# Tuning a nanobody against a bacterial histidine kinase

The starting design is a nanobody with no reliably defined position on its target, a bacterial histidine kinase. All structures here are computed, and the outcomes are predictions drawn from those complexes rather than measurements.

Target sequence: MTAATAPPSSPPWERIAHDLSDALIYADRSGTIRAWNAAAQALFGFSAEEALGQSLDLIIPPHLREAHWRGFHRAIERGAAGSRAARTTRGAHQDGRKLYVEMSFCVVTDGQGQVLGSAAVARDVTQRQMAARQAAAREG

Starting nanobody: QLQLVESGGGLVQAGGSMRLSCAASRNIGRRIMGWHRQAPGKQRELVAKIFIENTNYADSVKGRFTISRDNTKNTVYLQMNSLKVEDTAVYYCAAKAGGRGWAYWGQGTQVTVSS

Co-folded model of the target and the binder:
């Protein structure tokens, strides 16, 4: 007798988010980090214990923070239209080492369309960026 | 490697105050730092920890001890006020290495509180 069961209607989203190869970071409306997966720790150095409850300033170089917050607040105001495709930027690693990340994000809403925060997906592109900068310098 | 060196321990009378310092060989402003203590015959216990603006204290020292740091000097402090004989212990500075718990330790400094 086969137990013909429908597949679970609900994927294991929490485990998927944790085990993704790319960093996954969720911040609430105030920009406070509320989710931080294993890849985020690998990318930025901070453990979840260190990162959870901290401002996104934790991973943004000081000279980029003002622009970041303007963009963040604009995205929150625009809701789903505020989501952005991947772009390369500098990250602030726990150890101070040079870090370039390629990052995209979406604005996260509840079932009634109320904005809850933003989720970012990021990956290390430091090696790629260093190679490109070395090539450009040799042309000078 | 991160090196930690405590100083400031010694003998103090009950009710007195003392400030411990922990000099770090590298930048510590982006790490969880803490003070632990071990009294004779007892297990080492966390006294206080700090990360950025966030501090936590053991119940036994809350209100009497203050952890702080000066990132320009790569130094963590433990200000101990209203000291009691039961605060007598070796005090250790420690730092977390992401995910691996308390990975870096100083040599310890003795604090002795006499009645």
């Amino acid at each position: 007798m086969t137990a013909a069961t429908a597949p679970p209607s609900s994927p294991p989203w929490e485990r998927i988010a944790h085990d993704l190869s790319d960093a996954l970071i969720y911040a609430d409306r105030s920009g406070t980090i509320r989710a931080w997966n294993a890849a985020a720790q690998a990318l930025f150095g901070f453990s979840a214990e260190e990162a959870l409850g901290q401002s996104l300033d934790l991973i943004i170089p000081p000279h980029l923070r003002e622009a970041h917050w303007r963009g963040f607040h604009r995205a929150i105001e625009r809701g789903a239209a505020g989501s952005r495709a991947a772009r390369t930027t500098r990250g602030a690693h726990q150890d101070g080492r040079k870090l370039y990340v390629e990052m995209s994000f979406c604005v996260v809403t509840d079932g009634q369309g109320q904005v809850l925060g933003s989720a970012a997906v990021a990956r290390d592109v430091t090696q790629r960026q260093m190679a490109a900068r070395q090539a450009a310098a040799r042309e000078g | 490697q991160l090196q930690l060196v405590e100083s400031g321990g010694g003998l103090v009378q009950a009710g007195g105050s003392m400030r411990l310092s922990c000099a770090a060989s590298r930048n510590i402003g982006r790490r969880i730092m803490g003070w632990h203590r071990q009294a004779p015959g007892k297990q080492r216990e966390l006294v206080a920890k700090i990360f950025i603006e966030n501090t936590n204290y053991a119940d036994s020292v809350k209100g009497r001890f203050t952890i702080s740091r000066d990132n320009t000097k790569n130094t963590v402090y433990l200000q101990m006020n209203s000291l009691k004989v039961e605060d007598t212990a070796v005090y250790y500075c420690a730092a977390k290495a992401g995910g691996r718990g308390w990975a870096y330790w100083g040599q310890g400094t003795q604090v002795t509180v006499s009645s």

Residues are numbered sequentially along each chain, not by an antibody scheme. Every mutation is in the nanobody, whose binding loops are CDR1, CDR2 and CDR3. Each trial is made from and compared with the parent sequence, the best design so far.

1. Lysine in place of Phe51, in CDR2, ranks worse. The mutation trades an aromatic ring for a flexible, positively charged chain. Neither version settles into a dependable pose, so contacts cannot explain the difference. Phe51 stays.

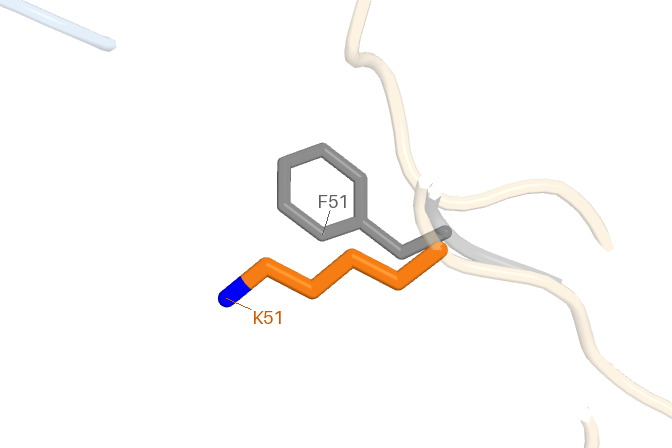
Lysine in place of Phe51, with the old binder laid onto the new pose, the old side chain gray and the new one orange; target residues, blue in close-ups, are too distant to be drawn. The close-ups each come from a single predicted structure, whose polar contacts are dashed; the text follows the consensus of the predictions, so the two can differ.

2. Alanine in place of Gly98, in CDR3, also ranks worse. Alanine adds a methyl group and narrows the shapes the backbone can take. With the pose uncertain before and after, the cost cannot be traced to a contact, and the parent sequence is unchanged.

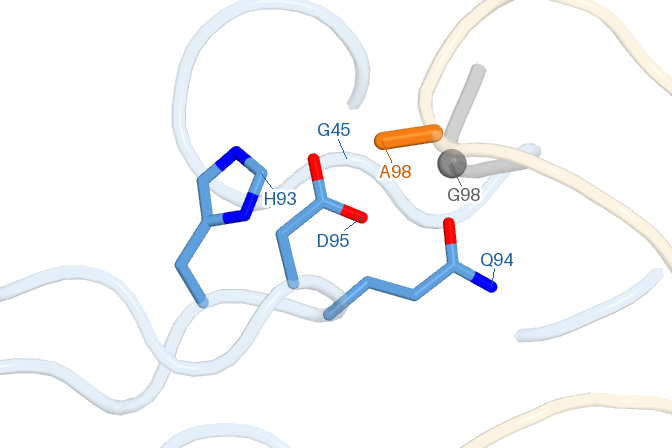
Alanine in place of Gly98, with the old binder laid onto the new pose, near target Gly45, His93, Gln94 and Asp95.

3. With phenylalanine in place of Asn54, in CDR2, the design ranks worse. A small polar amide becomes a large hydrophobic ring, and the nanobody still finds no definite seat. There are no trustworthy contacts to interpret, and the mutation is dropped.

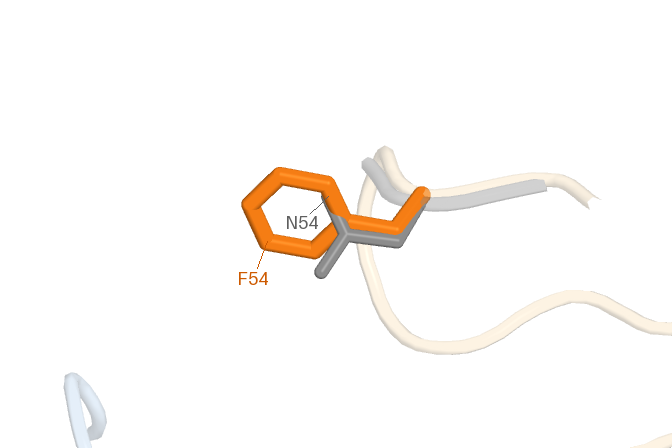
Phenylalanine in place of Asn54, with the old binder laid onto the new pose and no target residue near enough to draw.

4. Proline in place of Gly98 ranks worse and is set aside. Proline stiffens the backbone and removes its amide hydrogen, either of which might disturb CDR3. That remains a guess, since neither complex is well defined.

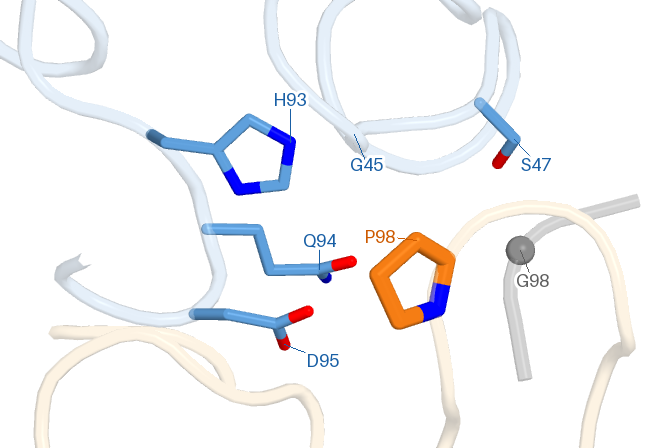
Proline in place of Gly98, near target Gly45, Ser47, His93, Gln94 and Asp95.

5. Leucine in place of Ile52, in CDR2, ranks better. The nanobody now takes a credible pose, with its Leu52 resting against Gln54 in a target loop. Leucine is the same size as isoleucine but branches farther from the backbone, which suggests that the gain comes from shape. This variant becomes the parent sequence.

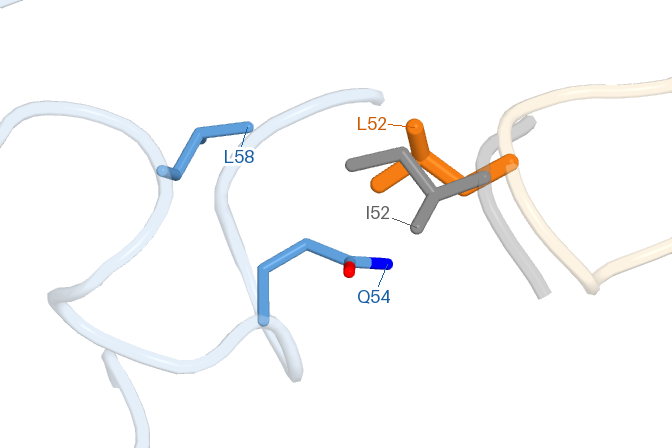
Leucine in place of Ile52, beside target Gln54 and Leu58.

6. Glutamine in place of Gly98 ranks far worse. In the parent sequence, the backbone of Gly98 forms a hydrogen bond with target Gln41, whereas the variant can no longer be placed reliably. A backbone this close to the target may leave little room for a long side chain. The mutation is discarded.

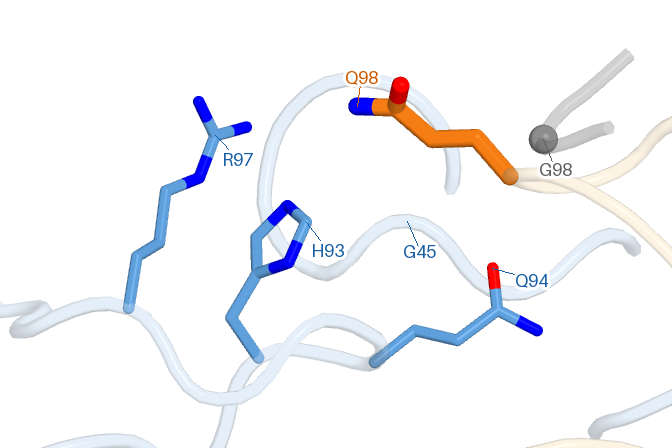
Glutamine in place of Gly98, near target Gly45, His93, Gln94 and Arg97.

7. Threonine in place of Ile32, in CDR1, ranks far better. Isoleucine lies against target Glu49 and Glu50, both in a helix, and its backbone bonds to Glu50. Threonine keeps that hydrogen bond and also reaches Glu50 with its hydroxyl, which probably suits this acidic patch better than hydrocarbon does. Elsewhere, binder Arg30 gains a hydrogen bond to the backbone of target Ala92, while binder Gly98 loses its bond to target Gln41. Thr32 is carried forward.

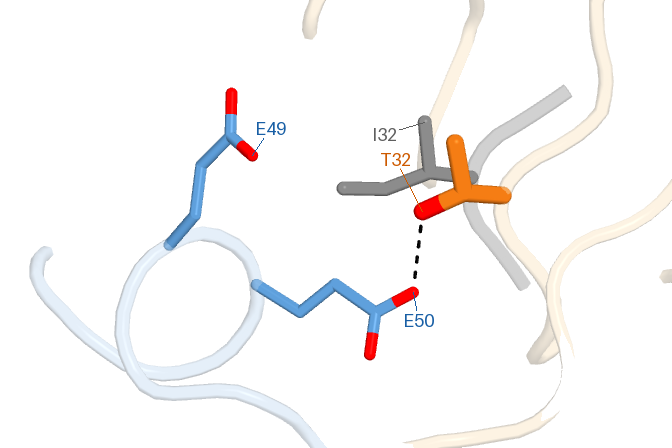
Threonine in place of Ile32, beside target Glu49 and Glu50.

8. Arginine in place of Asn54, alanine in place of Gly98 and lysine in place of Arg100 together rank better. Binder Asn54 only grazes target Gln54, but the longer arginine forms hydrogen bonds to the backbone of target Glu49, Glu50 and Leu52. Ala98 sits against target Gly45, where glycine made only faint contact. Position 100, in CDR3, has no lasting contact either way. Arginine is a plausible source of the gain, especially as Ala98 alone ranked worse in the starting design, but this trial cannot separate the effects. All three mutations enter the parent sequence.

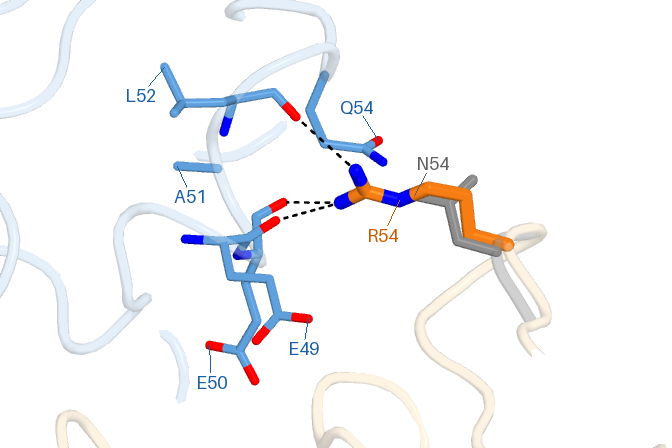
Arginine in place of Asn54, with target Glu49, Glu50, Ala51, Leu52 and Gln54.

9. With tyrosine in place of Thr32, the design ranks far worse. Threonine donates a hydrogen bond to target Glu50, while the tyrosine variant has no settled pose. Both residues carry a hydroxyl, but tyrosine holds it at the far end of a bulky ring, probably too far out for this space. Thr32 stays.

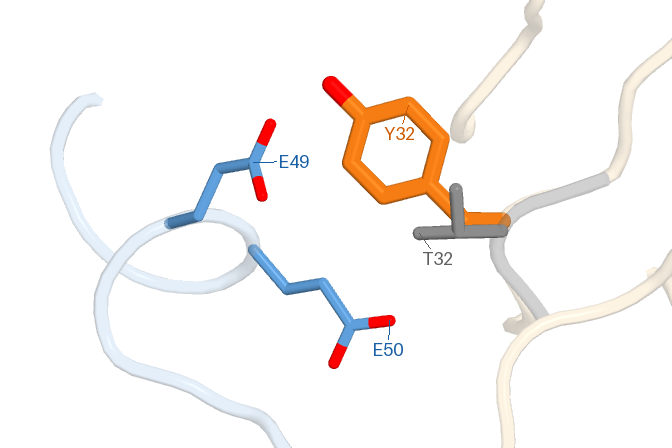
Tyrosine in place of Thr32, beside target Glu49 and Glu50.

10. Aspartate in place of Phe51, arginine in place of Lys96 and histidine in place of Ala98 together rank far worse. In the parent sequence, Phe51 nestles against target Phe46, Glu50 and Gln54. In CDR3, Lys96 forms a salt bridge with target Glu49 and Ala98 meets target Gly45. The variant's placement is uncertain. Aspartate could be repelled by the target's glutamates and histidine could crowd the loop, but the blame cannot be assigned to one mutation. None is kept.

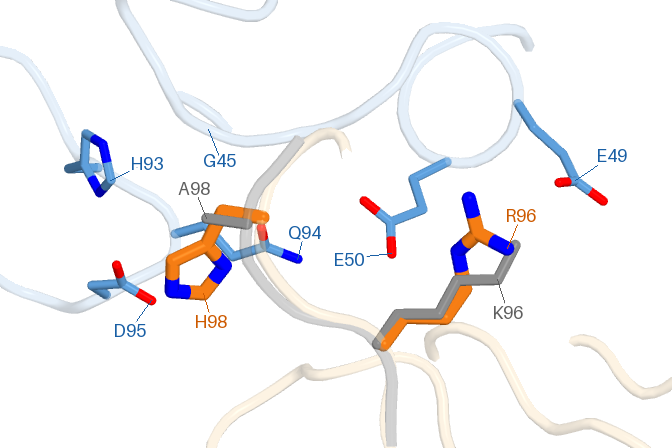
Histidine in place of Ala98 and arginine in place of Lys96, laid onto the earlier pose near target Gly45, Glu49, Glu50 and Gln94.

11. Tryptophan in place of Arg54 ranks far worse. The hydrogen bonds to the backbone of target Glu49, Glu50 and Leu52 vanish, leaving a glancing contact with target Gln54. Binder Arg31 also loses its salt bridge with target Asp95. The rigid ring seems unable to copy arginine's reach and spread of donors, and it may shift the wider interface. Arg54 is retained.

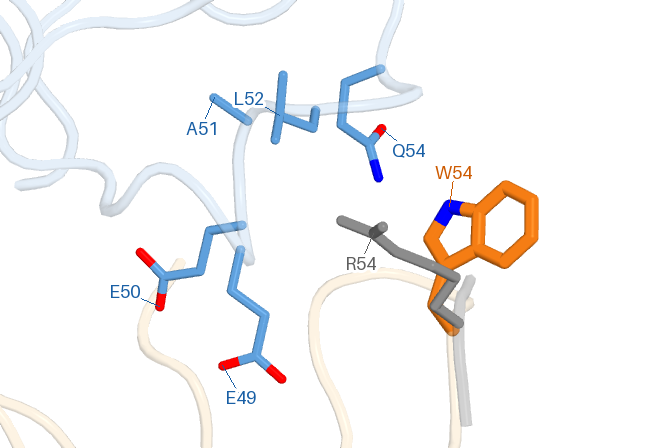
Tryptophan in place of Arg54, with target Glu49, Glu50, Ala51, Leu52 and Gln54.

12. A variant with tyrosine in place of Phe51, lysine in place of Leu52 and serine in place of Gly99 ranks far worse. In the parent sequence, binder Phe51 and Leu52 both lean on target Gln54, with Phe51 also meeting target Phe46 and Glu50. The backbone of Gly99, in CDR3, bonds to target Gln41 and Gly45. No dependable pose survives the mutations. Added polarity may spoil the CDR2 packing, though serine could contribute too. The parent sequence stands.

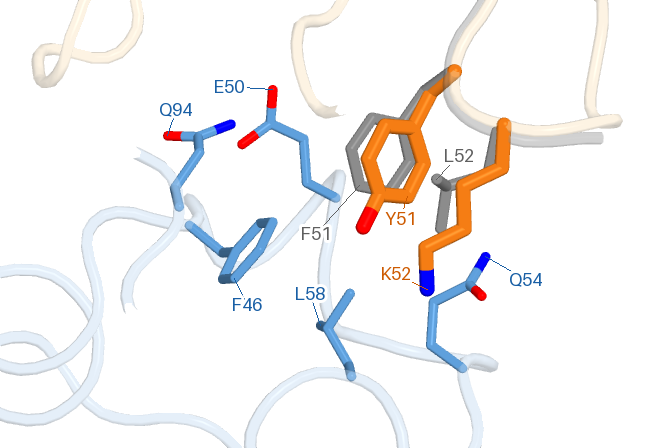
Tyrosine in place of Phe51 and lysine in place of Leu52, laid onto the earlier pose near target Phe46, Glu50, Gln54 and Leu58.

13. Isoleucine in place of Leu52, asparagine in place of Arg54 and glycine in place of Ala98 together rank worse. Contact thins at each site. Ile52 only brushes target Gln54 and Leu58, Asn54 lacks arginine's bonds to the target backbone, and Gly98 skims target Gly45 and Gln94. A looser fit probably explains the decline, although each mutation's share is unknown. All three are rejected.

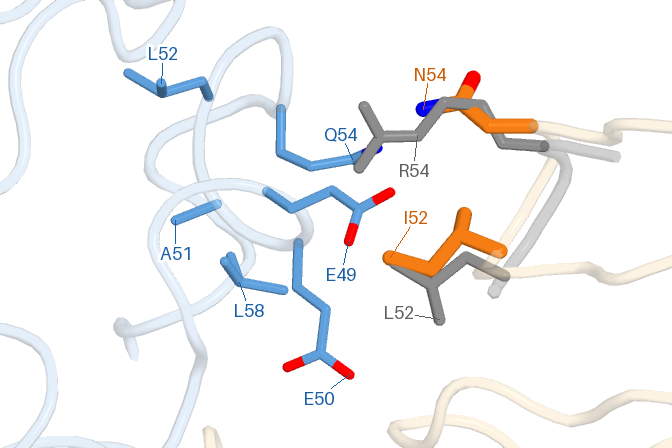
Asparagine in place of Arg54 and isoleucine in place of Leu52, with target Glu49, Glu50, Leu52, Gln54 and Leu58.

14. Asparagine in place of Gly99 ranks about the same. Glycine's backbone forms hydrogen bonds with target Gln41 and the backbone of target Gly45, whereas asparagine simply rests against Gln41. The new packing may offset the lost bonds, a reminder that a hydrogen bond is not always indispensable. With no clear gain, the parent sequence keeps Gly99.

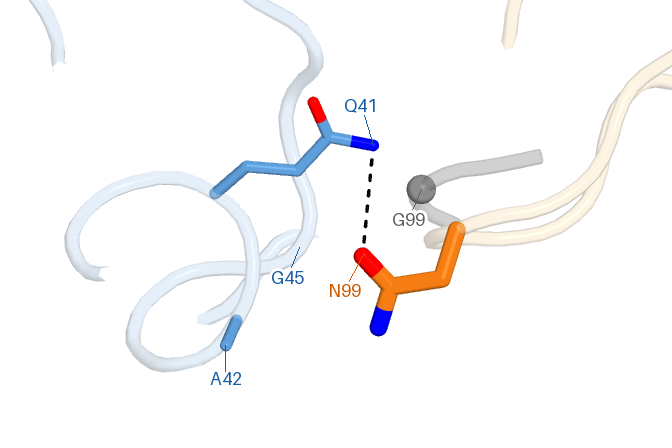
Asparagine in place of Gly99, near target Gln41, Ala42 and Gly45.

15. With asparagine in place of Phe51, the design ranks far worse. Without the ring that lies against target Phe46, Glu50 and Gln54, the nanobody loses its defined position. This single mutation isolates position 51 and suggests that a small amide cannot replace its broad aromatic surface. Phe51 stays.

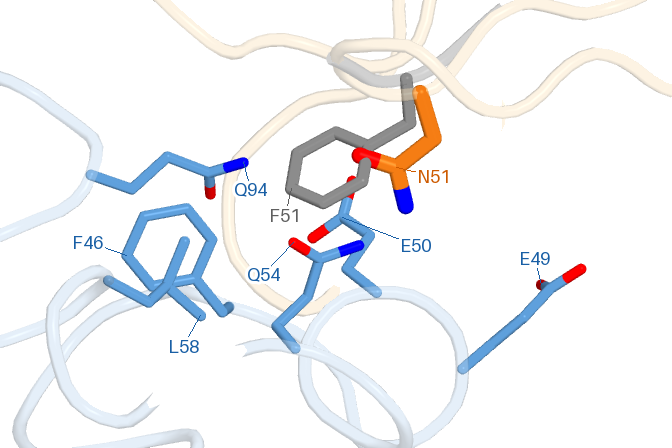
Asparagine in place of Phe51, laid onto the earlier pose near target Phe46, Glu49, Glu50 and Gln54.

16. Asparagine in place of Arg54, glycine in place of Ala98 and glycine in place of Ala103 together rank worse. Arginine's bonds to the target backbone give way to slight contact with target Gln54, and position 98 sits more loosely by target Gly45. Position 103, in CDR3, makes no persistent contact in either form. The contacts point to positions 54 and 98, but added flexibility at 103 cannot be excluded. The parent sequence is unchanged.

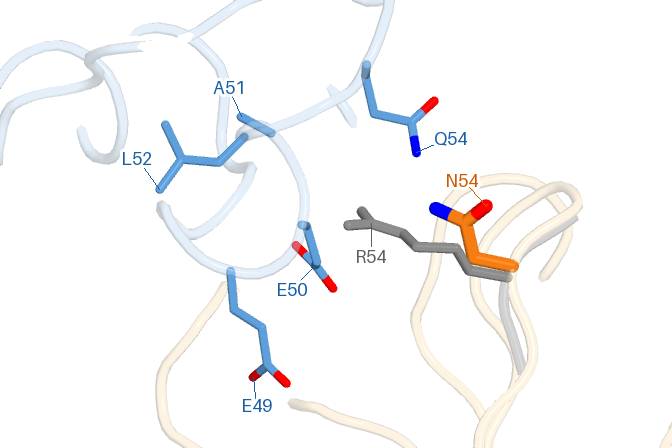
Asparagine in place of Arg54, with target Glu49, Glu50, Ala51, Leu52 and Gln54.

17. Asparagine in place of Arg30, in CDR1, ranks far worse. Asparagine preserves both the packing against target Phe46 and the hydrogen bond from its own backbone to target Gln94. What disappears is the side chain's bonding to the backbone of target Leu58, Ala92 and His93, so arginine's length and donor-rich tip are probably what matter. Arg30 is retained.

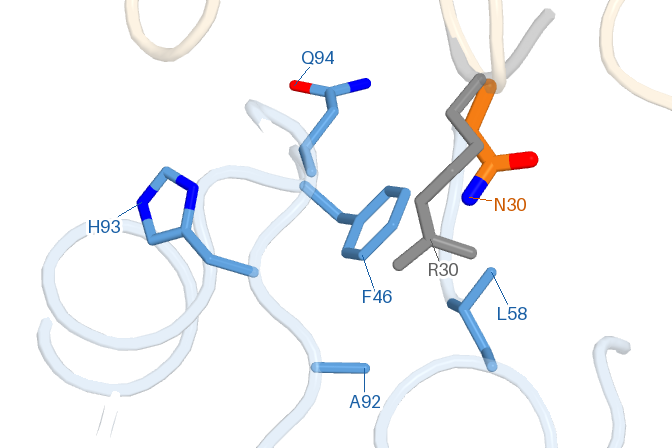
Asparagine in place of Arg30, with target Phe46, Leu58, Ala92, His93 and Gln94.

The best design overall comes from trial 8 and differs from the start by Thr32, Leu52, Arg54, Ala98 and Lys100. It ranks far better than the starting design, and its interface is predicted with confidence.

Final nanobody: QLQLVESGGGLVQAGGSMRLSCAASRNIGRRTMGWHRQAPGKQRELVAKIFLERTNYADSVKGRFTISRDNTKNTVYLQMNSLKVEDTAVYYCAAKAAGKGWAYWGQGTQVTVSS

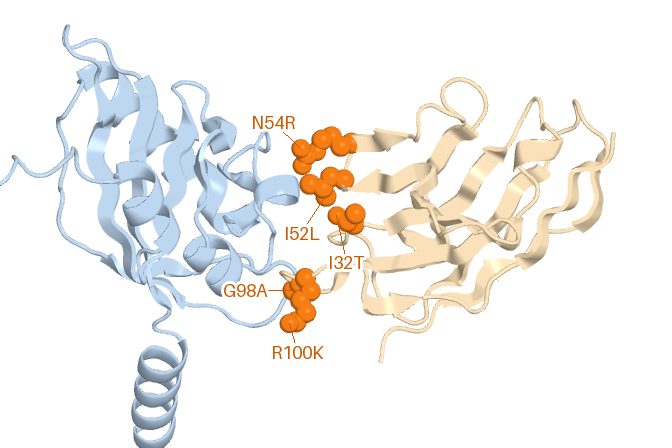
The whole final complex, with the target pale blue, the binder pale orange and the side chains that differ from the start as orange spheres.

The predictions favor a binder that brings hydrogen bond donors and positive charge to this target's acidic side chains and accessible backbone. Arginine suits binder positions 30 and 54, where it reaches the target's main chain. Position 32 favors the small hydroxyl-bearing threonine opposite target Glu50. Salt bridges join binder Arg31 to target Asp95, and binder Lys49 and Lys96 to target Glu49, although no trial tests those positions alone.

For packing, the predictions favor phenylalanine at binder position 51, against target Phe46, and leucine at binder position 52, against target Gln54. Binder position 98 is best kept small: alanine fits the final interface, though it shows no benefit on its own. Position 99 accepts glycine or asparagine, and positions 100 and 103 make no lasting contact.

The changes to avoid, by these predictions, are bulky aromatics at binder positions 32 and 54, charged or small polar residues at 51, proline or a long side chain at 98, and shortening the arginine at 30.